The target is a toxin of the RelE/ParE family, part of a type II toxin-antitoxin system in Actinomycetes.

Target sequence: MIVSSTDSKLAKQASDAKEAQKQLGRDLAKGLHNRVKQIEAAESIADLLIGLGKWEGLVGDRKGTYSCRLTANWRLIVEFSEDEKEADLIEIEDYHKK

The binder is a nanobody of 122 residues, numbered sequentially along its chain rather than by an antibody scheme.

Starting design: QVQLVESGGGSAQPGGSLRLSCAVSGSNFKILTMGWFRQAPGKQRELVARIGRAEPMINYADSVKGRFTISRDNGWNTVYLQSNSLKPEDSAVYYCNVRARSLVIRRLLDYWGQGTQVTVSS

Computed backbone of the complex, before any changes:
Amino acid sequence: MIVSSTDSKLAKQASDAKEAQKQLGRDLAKGLHNRVKQIEAAESIADLLIGLGKWEGLVGDRKGTYSCRLTANWRLIVEFSEDEKEADLIEIEDYHKK
Amino acid sequence: QVQLVESGGGSAQPGGSLRLSCAVSGSNFKILTMGWFRQAPGKQRELVARIGRAEPMINYADSVKGRFTISRDNGWNTVYLQSNSLKPEDSAVYYCNVRARSLVIRRLLDYWGQGTQVTVSS
């Protein structure tokens, strides 16, 4: 899939490893890089759901978005286009539980 | 809302060039990607080129690689397609596409222009 972000800071961090490490620190930047590479290699959401990163569809008022693990305490929130060819990185979220 | 206005279409001879432009206007959205699709009579609409916000997420159809170049301005107000070495097979209606997050409904949506005709003489 093509990975981008409607958040300009996240878009820069997703494409620039030095910028990601500077702004997020080593562990979170590595997690982001691993998930971005995974999404780039995926042809569908189904590929992600069976892969590493604890991908799950969110519910309620966040239905239609997905969560994946960056580190023990941090998640990446993503929305995919209807044709499943593009991903929007929405935010990095502090997530104590799950 | 998002409005898309294509320009720069027209006729060319084989080996010629055209530069397509798409002006993007409106409010309450954030652009994810911009691109160009085309549709010839009796065929399905196909991706020609797409550009994303991340550096540089550019995708070309195999049939246009090396001949066409997609670009955009810094403000994401205009996307361009420089179409060089044109062939009769490139004759189609070219559609500007913007994939953007609506800040109102908080979803990714596809927005389409009305299309501009490109005709490459045989």
């Amino acid at each position: 899939m093509i990975v981008s972000s409607t958040d300009s800071k996240l878009a820069k961090q997703a494409s620039d490893a030095k910028e990601a490490q500077k702004q997020l620190g080593r562990d979170l930047a590595k997690g982001l890089h691993n998930r971005v590479k995974q999404i780039e290699a995926a042809e569908s959401i189904a590929d992600l759901l069976i892969g590493l990163g604890k991908w799950e569809g969110l519910v309620g008022d966040r239905k239609g978005t997905y969560s994946c693990r960056l580190t023990a305490n941090w998640r990446l929130i993503v929305e995919f286009s209807e044709d499943e060819k593009e991903a929007d990185l929405i935010e990095i979220e502090d997530y104590h539980k799950k | 809302q998002v409005q898309l206005v294509e320009s720069g279409g027209g006729s060319a001879q084989p080996g010629g060039s055209l530069r397509l432009s798409c002006a993007v206007s409106g409010s309450n959205f954030k652009i994810l990607t911009m691109g160009w699709f085309r549709q010839a009579p009796g065929k399905q609409r196909e991706l020609v080129a797409r550009i994303g916000r991340a550096e540089p997420m550019i995708n070309y159809a195999d049939s246009v690689k090396g001949r066409f170049t997609i670009s955009r301005d810094n403000g994401w107000n205009t996307v361009y397609l420089q179409s060089n070495s044109l062939k009769p097979e490139d004759s189609a209606v070219y559609y500007c596409n913007v994939r953007a997050r609506s800040l109102v409904i908080r979803r990714l949506l596809d927005y389409w222009g009305q299309g501009t005709q490109v005709t490459v003489s045989s």

The site on the target takes in a strand and loop near the N-terminus, from Ile2 to Thr6, and the strands and connecting loop from Glu79 to Ile90. Nothing here is measured in a lab: every structure and outcome is a computed prediction. All substitutions are in the binder, and each variant is built on and compared with the running best, initially the starting design.

## Variant 1

Problem: Thr33, in CDR1, hydrogen-bonds to the target's Glu86. Determine whether the Thr33 to Val variant is predicted to retain, exceed or fall short of the binding of the running best.

Solution: It is predicted to fall short, and the starting design stays. The complex cannot be modelled with confidence. Valine has nearly the shape of threonine but no hydroxyl, so the likely cost is the hydrogen bond to the carboxylate.

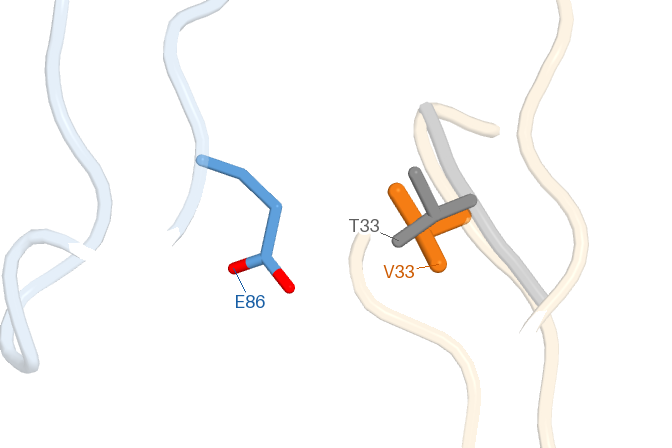
Thr33 to Val beside the target's Glu86, with the old side chain gray, the new one orange and target residues blue. Each close-up shows one of several predicted models, with close polar atoms joined by dashes; the description keeps to bonds found in a majority of the models.

## Variant 2

Problem: Thr33 hydrogen-bonds to the target's Glu86, and Arg50, in CDR2, lies against the same glutamate in a salt bridge. Do Thr33 to Asn and Arg50 to His together help or hurt predicted binding?

Solution: They hurt badly and are dropped. No reliable binding arrangement emerges. Histidine is shorter than arginine and mostly uncharged, and asparagine holds its polar group farther out than threonine does. Either could disturb the pairing with Glu86.

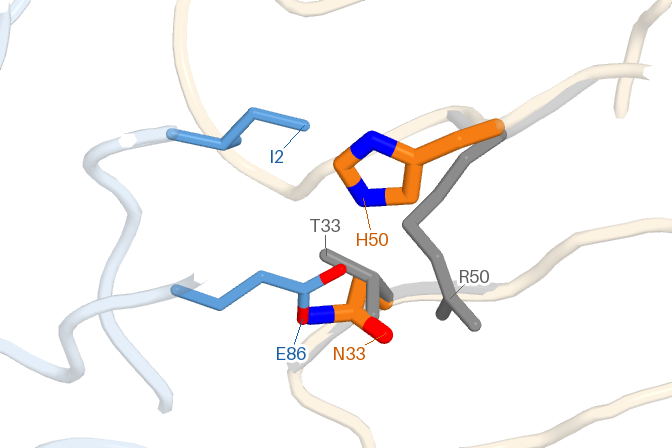
Thr33 to Asn and Arg50 to His, overlaid on the earlier design's pose, with the target's Ile2 and Glu86.

## Variant 3

Problem: In CDR2, Arg53 rests against the target's Thr6 and hydrogen-bonds to its Ser8, while Met57 touches its Val3. Tell me whether Arg53 to Lys with Met57 to Asn leaves predicted binding better or worse.

Solution: Better, and this becomes the running best. Lys53 makes a backbone hydrogen bond with the target's Ser4, Asn57 hydrogen-bonds to the backbone of Val3, and the binder's Asn59 now meets the target's Ile2. CDR2 may fit more closely along the N-terminal strand, though neither substitution can be credited alone.

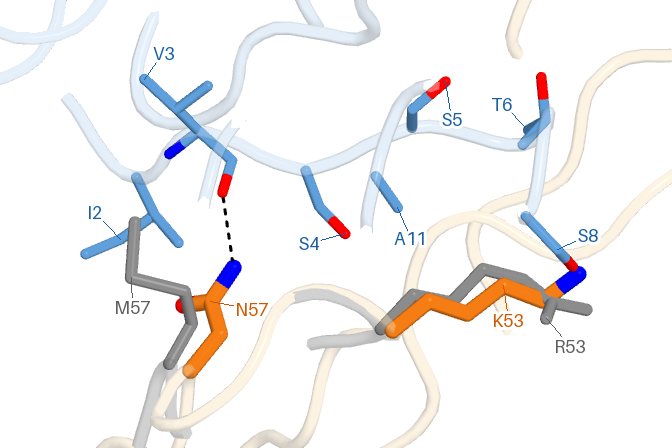
Arg53 to Lys and Met57 to Asn, with target residues including Ile2, Val3, Ser4, Thr6 and Ser8.

## Variant 4

Problem: In CDR3, Arg106 only grazes the target's Glu79. Leu108 makes a backbone hydrogen bond with Glu79 and nestles against the target's Glu79, Ser81 and Asp88. Describe the change in predicted affinity from Arg106 to Asn with Leu108 to Phe.

Solution: Predicted affinity falls sharply, and neither substitution is kept. The binder's placement becomes uncertain. Leu108 has much more contact to lose, making it the likelier source, but this pair cannot settle that.

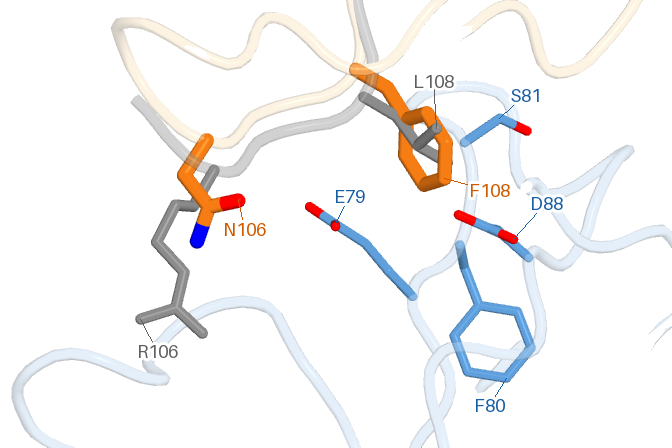
Arg106 to Asn and Leu108 to Phe, with the target's Glu79, Phe80, Ser81 and Asp88.

## Variant 5

Problem: Leu108 sits against the target's Glu79, Ser81 and Asp88, with a backbone hydrogen bond to Glu79. Is Leu108 to Phe alone likely to strengthen binding?

Solution: No, it is predicted to weaken binding greatly and is set aside. Again there is no dependable model of the complex, so this substitution is enough to account for the previous loss. A rigid ring may not fit where leucine does, and could push the backbone away from Glu79.

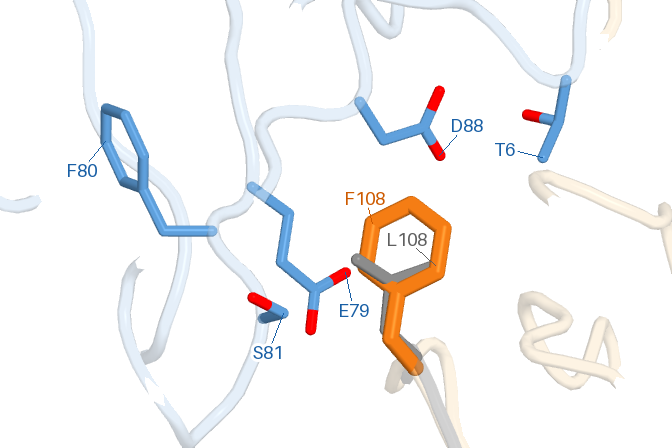
Leu108 to Phe, overlaid on the earlier design's pose, with target residues including Glu79, Ser81 and Asp88.

## Variant 6

Problem: Thr33 touches and hydrogen-bonds to the target's Glu86, and Asn57 hydrogen-bonds to the backbone of its Val3. Determine whether Thr33 to Ser with Asn57 to Met is predicted to retain, exceed or fall short of the binding of the running best.

Solution: It is predicted to exceed it, and both substitutions carry forward. Ser33 keeps the hydrogen bond, and Met57 lies against the target's Ile2. The binder's Leu32 gains contact with Glu86, while its Arg50 loses both contact and salt bridge there. A smaller hydroxyl residue and a nonpolar partner for Ile2 are both plausible benefits, but their shares are unknown.

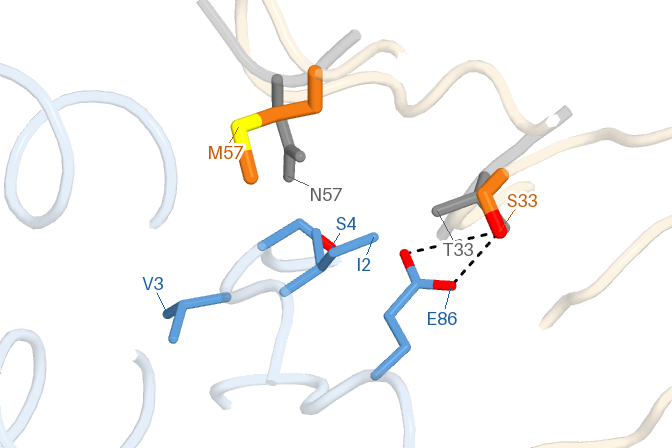
Thr33 to Ser and Asn57 to Met, with the target's Ile2, Val3, Ser4 and Glu86.

## Variant 7

Problem: In the new running best, Leu108 still has its backbone hydrogen bond to the target's Glu79 and touches Glu79, Ser81 and Asp88. Does Leu108 to Phe help or hurt predicted binding in this setting?

Solution: It hurts severely, and leucine stays. The binder again has no convincing placement. The changes in CDR1 and CDR2 apparently do nothing to accommodate a ring here.

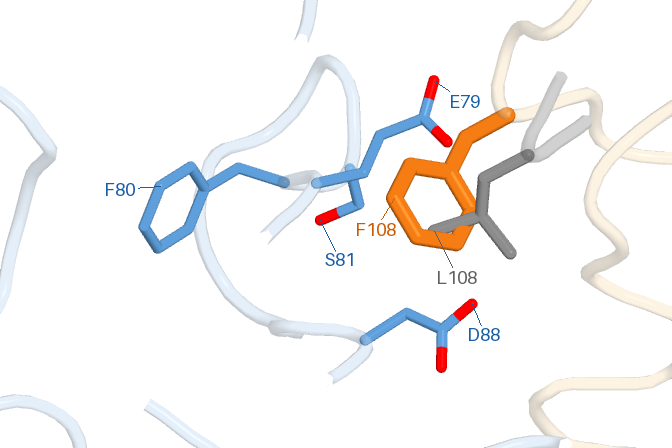
Leu108 to Phe, with the target's Glu79, Phe80, Ser81 and Asp88.

## Variant 8

Problem: Met57 lies against the target's Ile2. Tell me whether Met57 to Phe leaves predicted binding better or worse than in the running best.

Solution: Better, and the variant takes over as the running best. Phe57 keeps the Ile2 contact and also reaches the target's Glu86. The broad ring probably covers more surface, spanning the nonpolar isoleucine and the glutamate from the other part of the site.

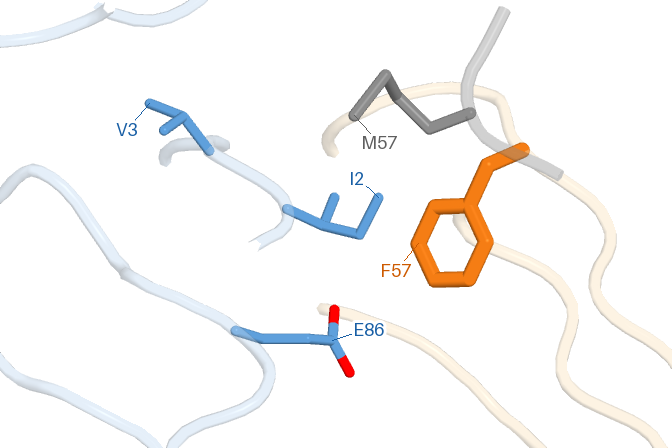
Met57 to Phe, with the target's Ile2, Val3 and Glu86.

## Variant 9

Problem: Arg101, in CDR3, forms salt bridges with the target's Glu79 and Asp88 and leans on its Ile90. Describe the change in predicted affinity from Arg101 to Gln.

Solution: Predicted affinity falls steeply, so arginine remains. The modelled complex is too uncertain to read contacts from. Glutamine is shorter and neutral, and presumably cannot replace a positive group linking neighboring carboxylates.

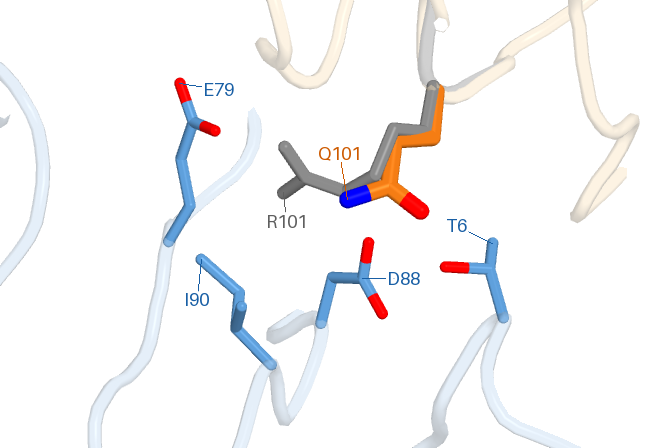
Arg101 to Gln, overlaid on the earlier design's pose, with the target's Thr6, Glu79, Asp88 and Ile90.

## Variant 10

Problem: Ser33 hydrogen-bonds to the target's Glu86. Is Ser33 to Ile likely to strengthen binding?

Solution: No, predicted binding is far weaker, and serine is kept. No trustworthy arrangement is found. Like valine, isoleucine offers the carboxylate no hydrogen bond, and its greater bulk may add crowding.

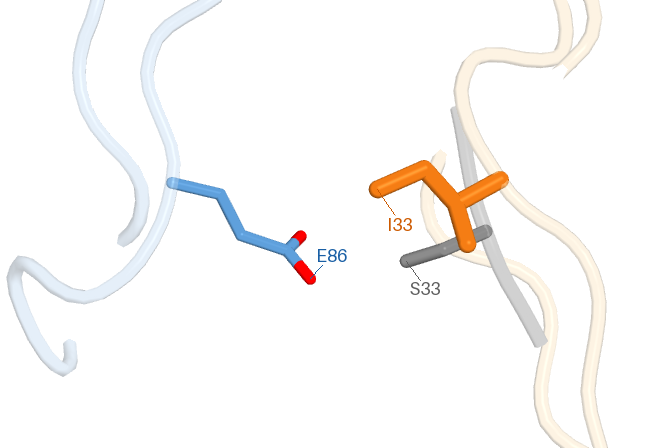
Ser33 to Ile beside the target's Glu86.

## Variant 11

Problem: Leu108 now touches the target's Glu79 and Ser81 and keeps its backbone hydrogen bond to Glu79. Determine whether the Leu108 to Met variant is predicted to retain, exceed or fall short of the binding of the running best.

Solution: It is predicted to fall short and is not adopted. Met108 preserves those contacts and adds the target's Phe80 and Asp88. The binder's Arg107 gains a hydrogen bond to the backbone of the target's Lys63, while its Leu32 loses touch with Glu86. These contacts do not clearly explain the decline. Flexible methionine may fit more easily than phenylalanine, yet less well than compact, branched leucine.

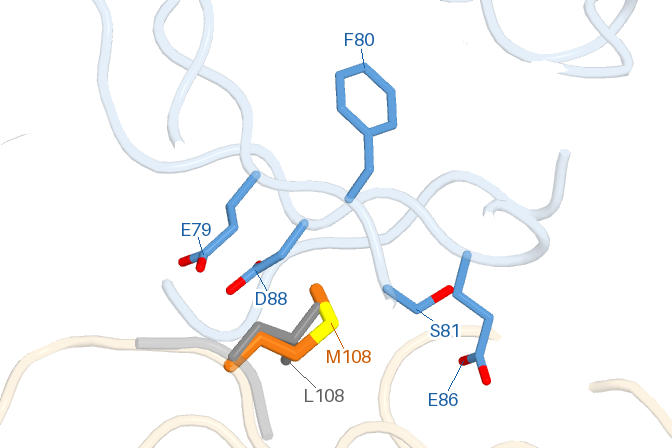
Leu108 to Met, with the target's Glu79, Phe80, Ser81, Glu86 and Asp88.

## Variant 12

Problem: Arg106 makes only glancing contact with the target's Glu79. Does Arg106 to Lys help or hurt predicted binding?

Solution: Neither; predicted binding is about equal, and the running best keeps arginine. Lys106 likewise just brushes Glu79. Exchanging positive side chains at the fringe of the interface probably changes little.

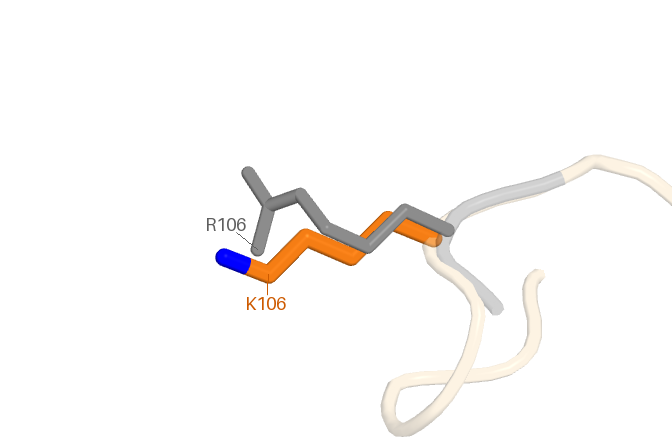
Arg106 to Lys, with no target residue near enough to be drawn.

## Variant 13

Problem: Leu32, in CDR1, rests against the target's Glu86 and Asp88. Tell me whether Leu32 to Tyr leaves predicted binding better or worse.

Solution: Much worse, and it is discarded. The binder cannot be placed with any assurance. Tyrosine's long, rigid side chain may be too large for the space that leucine fills.

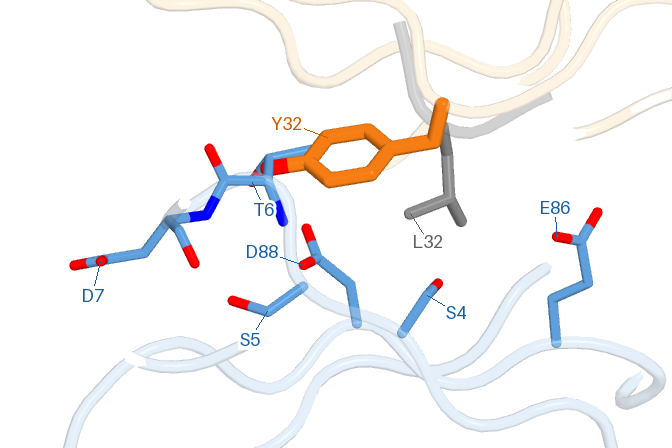
Leu32 to Tyr, overlaid on the earlier design's pose, with target residues including Ser4, Thr6, Glu86 and Asp88.

## Variant 14

Problem: Leu32 contacts the target's Glu86 and Asp88, and Glu55, in CDR2, lies along its Ile2 and Ser4. Describe the change in predicted affinity from Leu32 to Ser with Glu55 to Asp.

Solution: Predicted affinity falls a long way, and both are dropped. Ser32 hydrogen-bonds to the target's Ser4 in place of leucine's contacts. Asp55 still touches Ser4 but no longer Ile2, and the binder's Phe57 loses Glu86. The shorter side chains probably leave the interface underfilled, though the loss cannot be assigned to either alone.

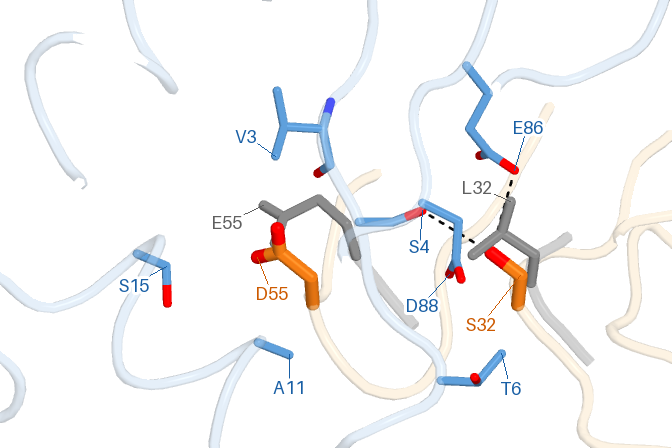
Leu32 to Ser and Glu55 to Asp, with target residues including Val3, Ser4, Glu86 and Asp88.

## Variant 15

Problem: Ser33 forms a hydrogen bond with the target's Glu86. Is Ser33 to Glu likely to strengthen binding?

Solution: No, it is expected to weaken binding greatly, and serine stays. The prediction yields no credible complex. A longer, negative side chain facing Glu86 would probably replace the hydrogen bond with repulsion.

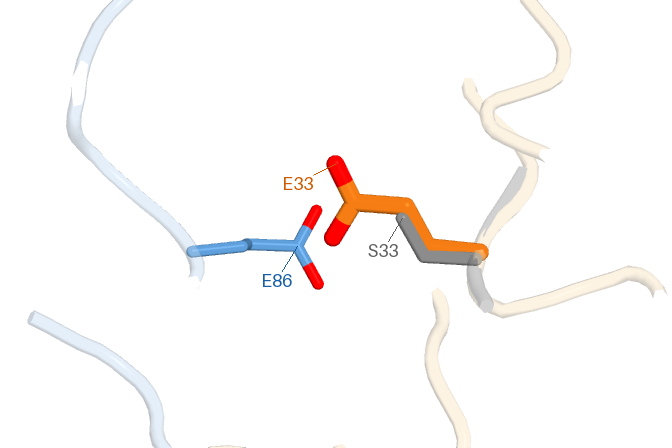
Ser33 to Glu, overlaid on the earlier design's pose, beside the target's Glu86.

## Variant 16

Problem: Arg101 forms salt bridges with the target's Glu79 and Asp88 and touches its Ile90. Arg107 lies against Glu79 in a salt bridge of its own. Determine whether Arg101 to Lys with Arg107 to Ala is predicted to retain, exceed or fall short of the binding of the running best.

Solution: It is predicted to fall far short and is not kept. Lys101 pairs only with Glu79, giving up Asp88 and Ile90, and Ala107 scarcely reaches Glu79. The binder's Asp110 is no longer close to the like-charged target residue Glu82, but any relief is apparently outweighed. The lost salt bridges are the likely cause, with each substitution's share unknown.

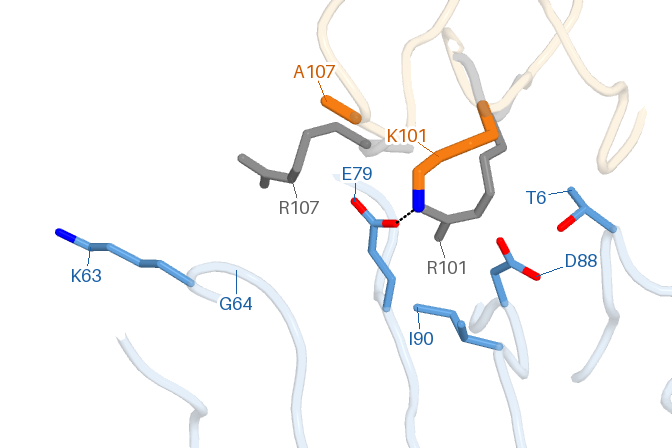
Arg101 to Lys and Arg107 to Ala, with target residues including Glu79, Asp88 and Ile90.

## The overall best

Variant 8 is the best design. It differs from the start by Thr33 to Ser, Arg53 to Lys and Met57 to Phe, and its predicted binding is far better, with a confidently modelled interface.

Final sequence: QVQLVESGGGSAQPGGSLRLSCAVSGSNFKILSMGWFRQAPGKQRELVARIGKAEPFINYADSVKGRFTISRDNGWNTVYLQSNSLKPEDSAVYYCNVRARSLVIRRLLDYWGQGTQVTVSS

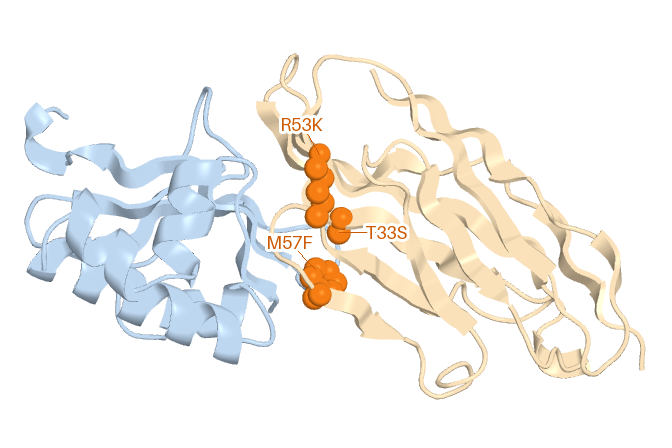
The whole final complex, with the target pale blue, the binder pale orange and side chains that differ from the start as orange spheres.

## What this target wants

The predictions favor positive side chains facing the target's acidic residues. The clearest case is the binder's Arg101, whose broad guanidinium group links Glu79 and Asp88. Arg107 also pairs with Glu79, Arg99 with Asp83 and Glu86, and Arg50 with Glu86 in the final model, though none of these three is tested alone. At the fringe, position 106 takes arginine or lysine about equally.

Around the target's Glu86, the predictions favor a small hydroxyl side chain at binder position 33 and an aromatic ring at 57, which also covers the target's Ile2. Leucine is the favored residue among those tried at 32 and 108, probably because it fills the space without crowding it. Lys53 and Glu55 belong to the best design, but their individual value is unresolved.

The predictions argue against nonpolar or acidic side chains at 33, aromatic rings at 32 and 108, and loss of the charge at 101. Shortening 32 and 55 together is also disfavored, as is methionine at 108, which shows that added contacts need not mean stronger predicted binding.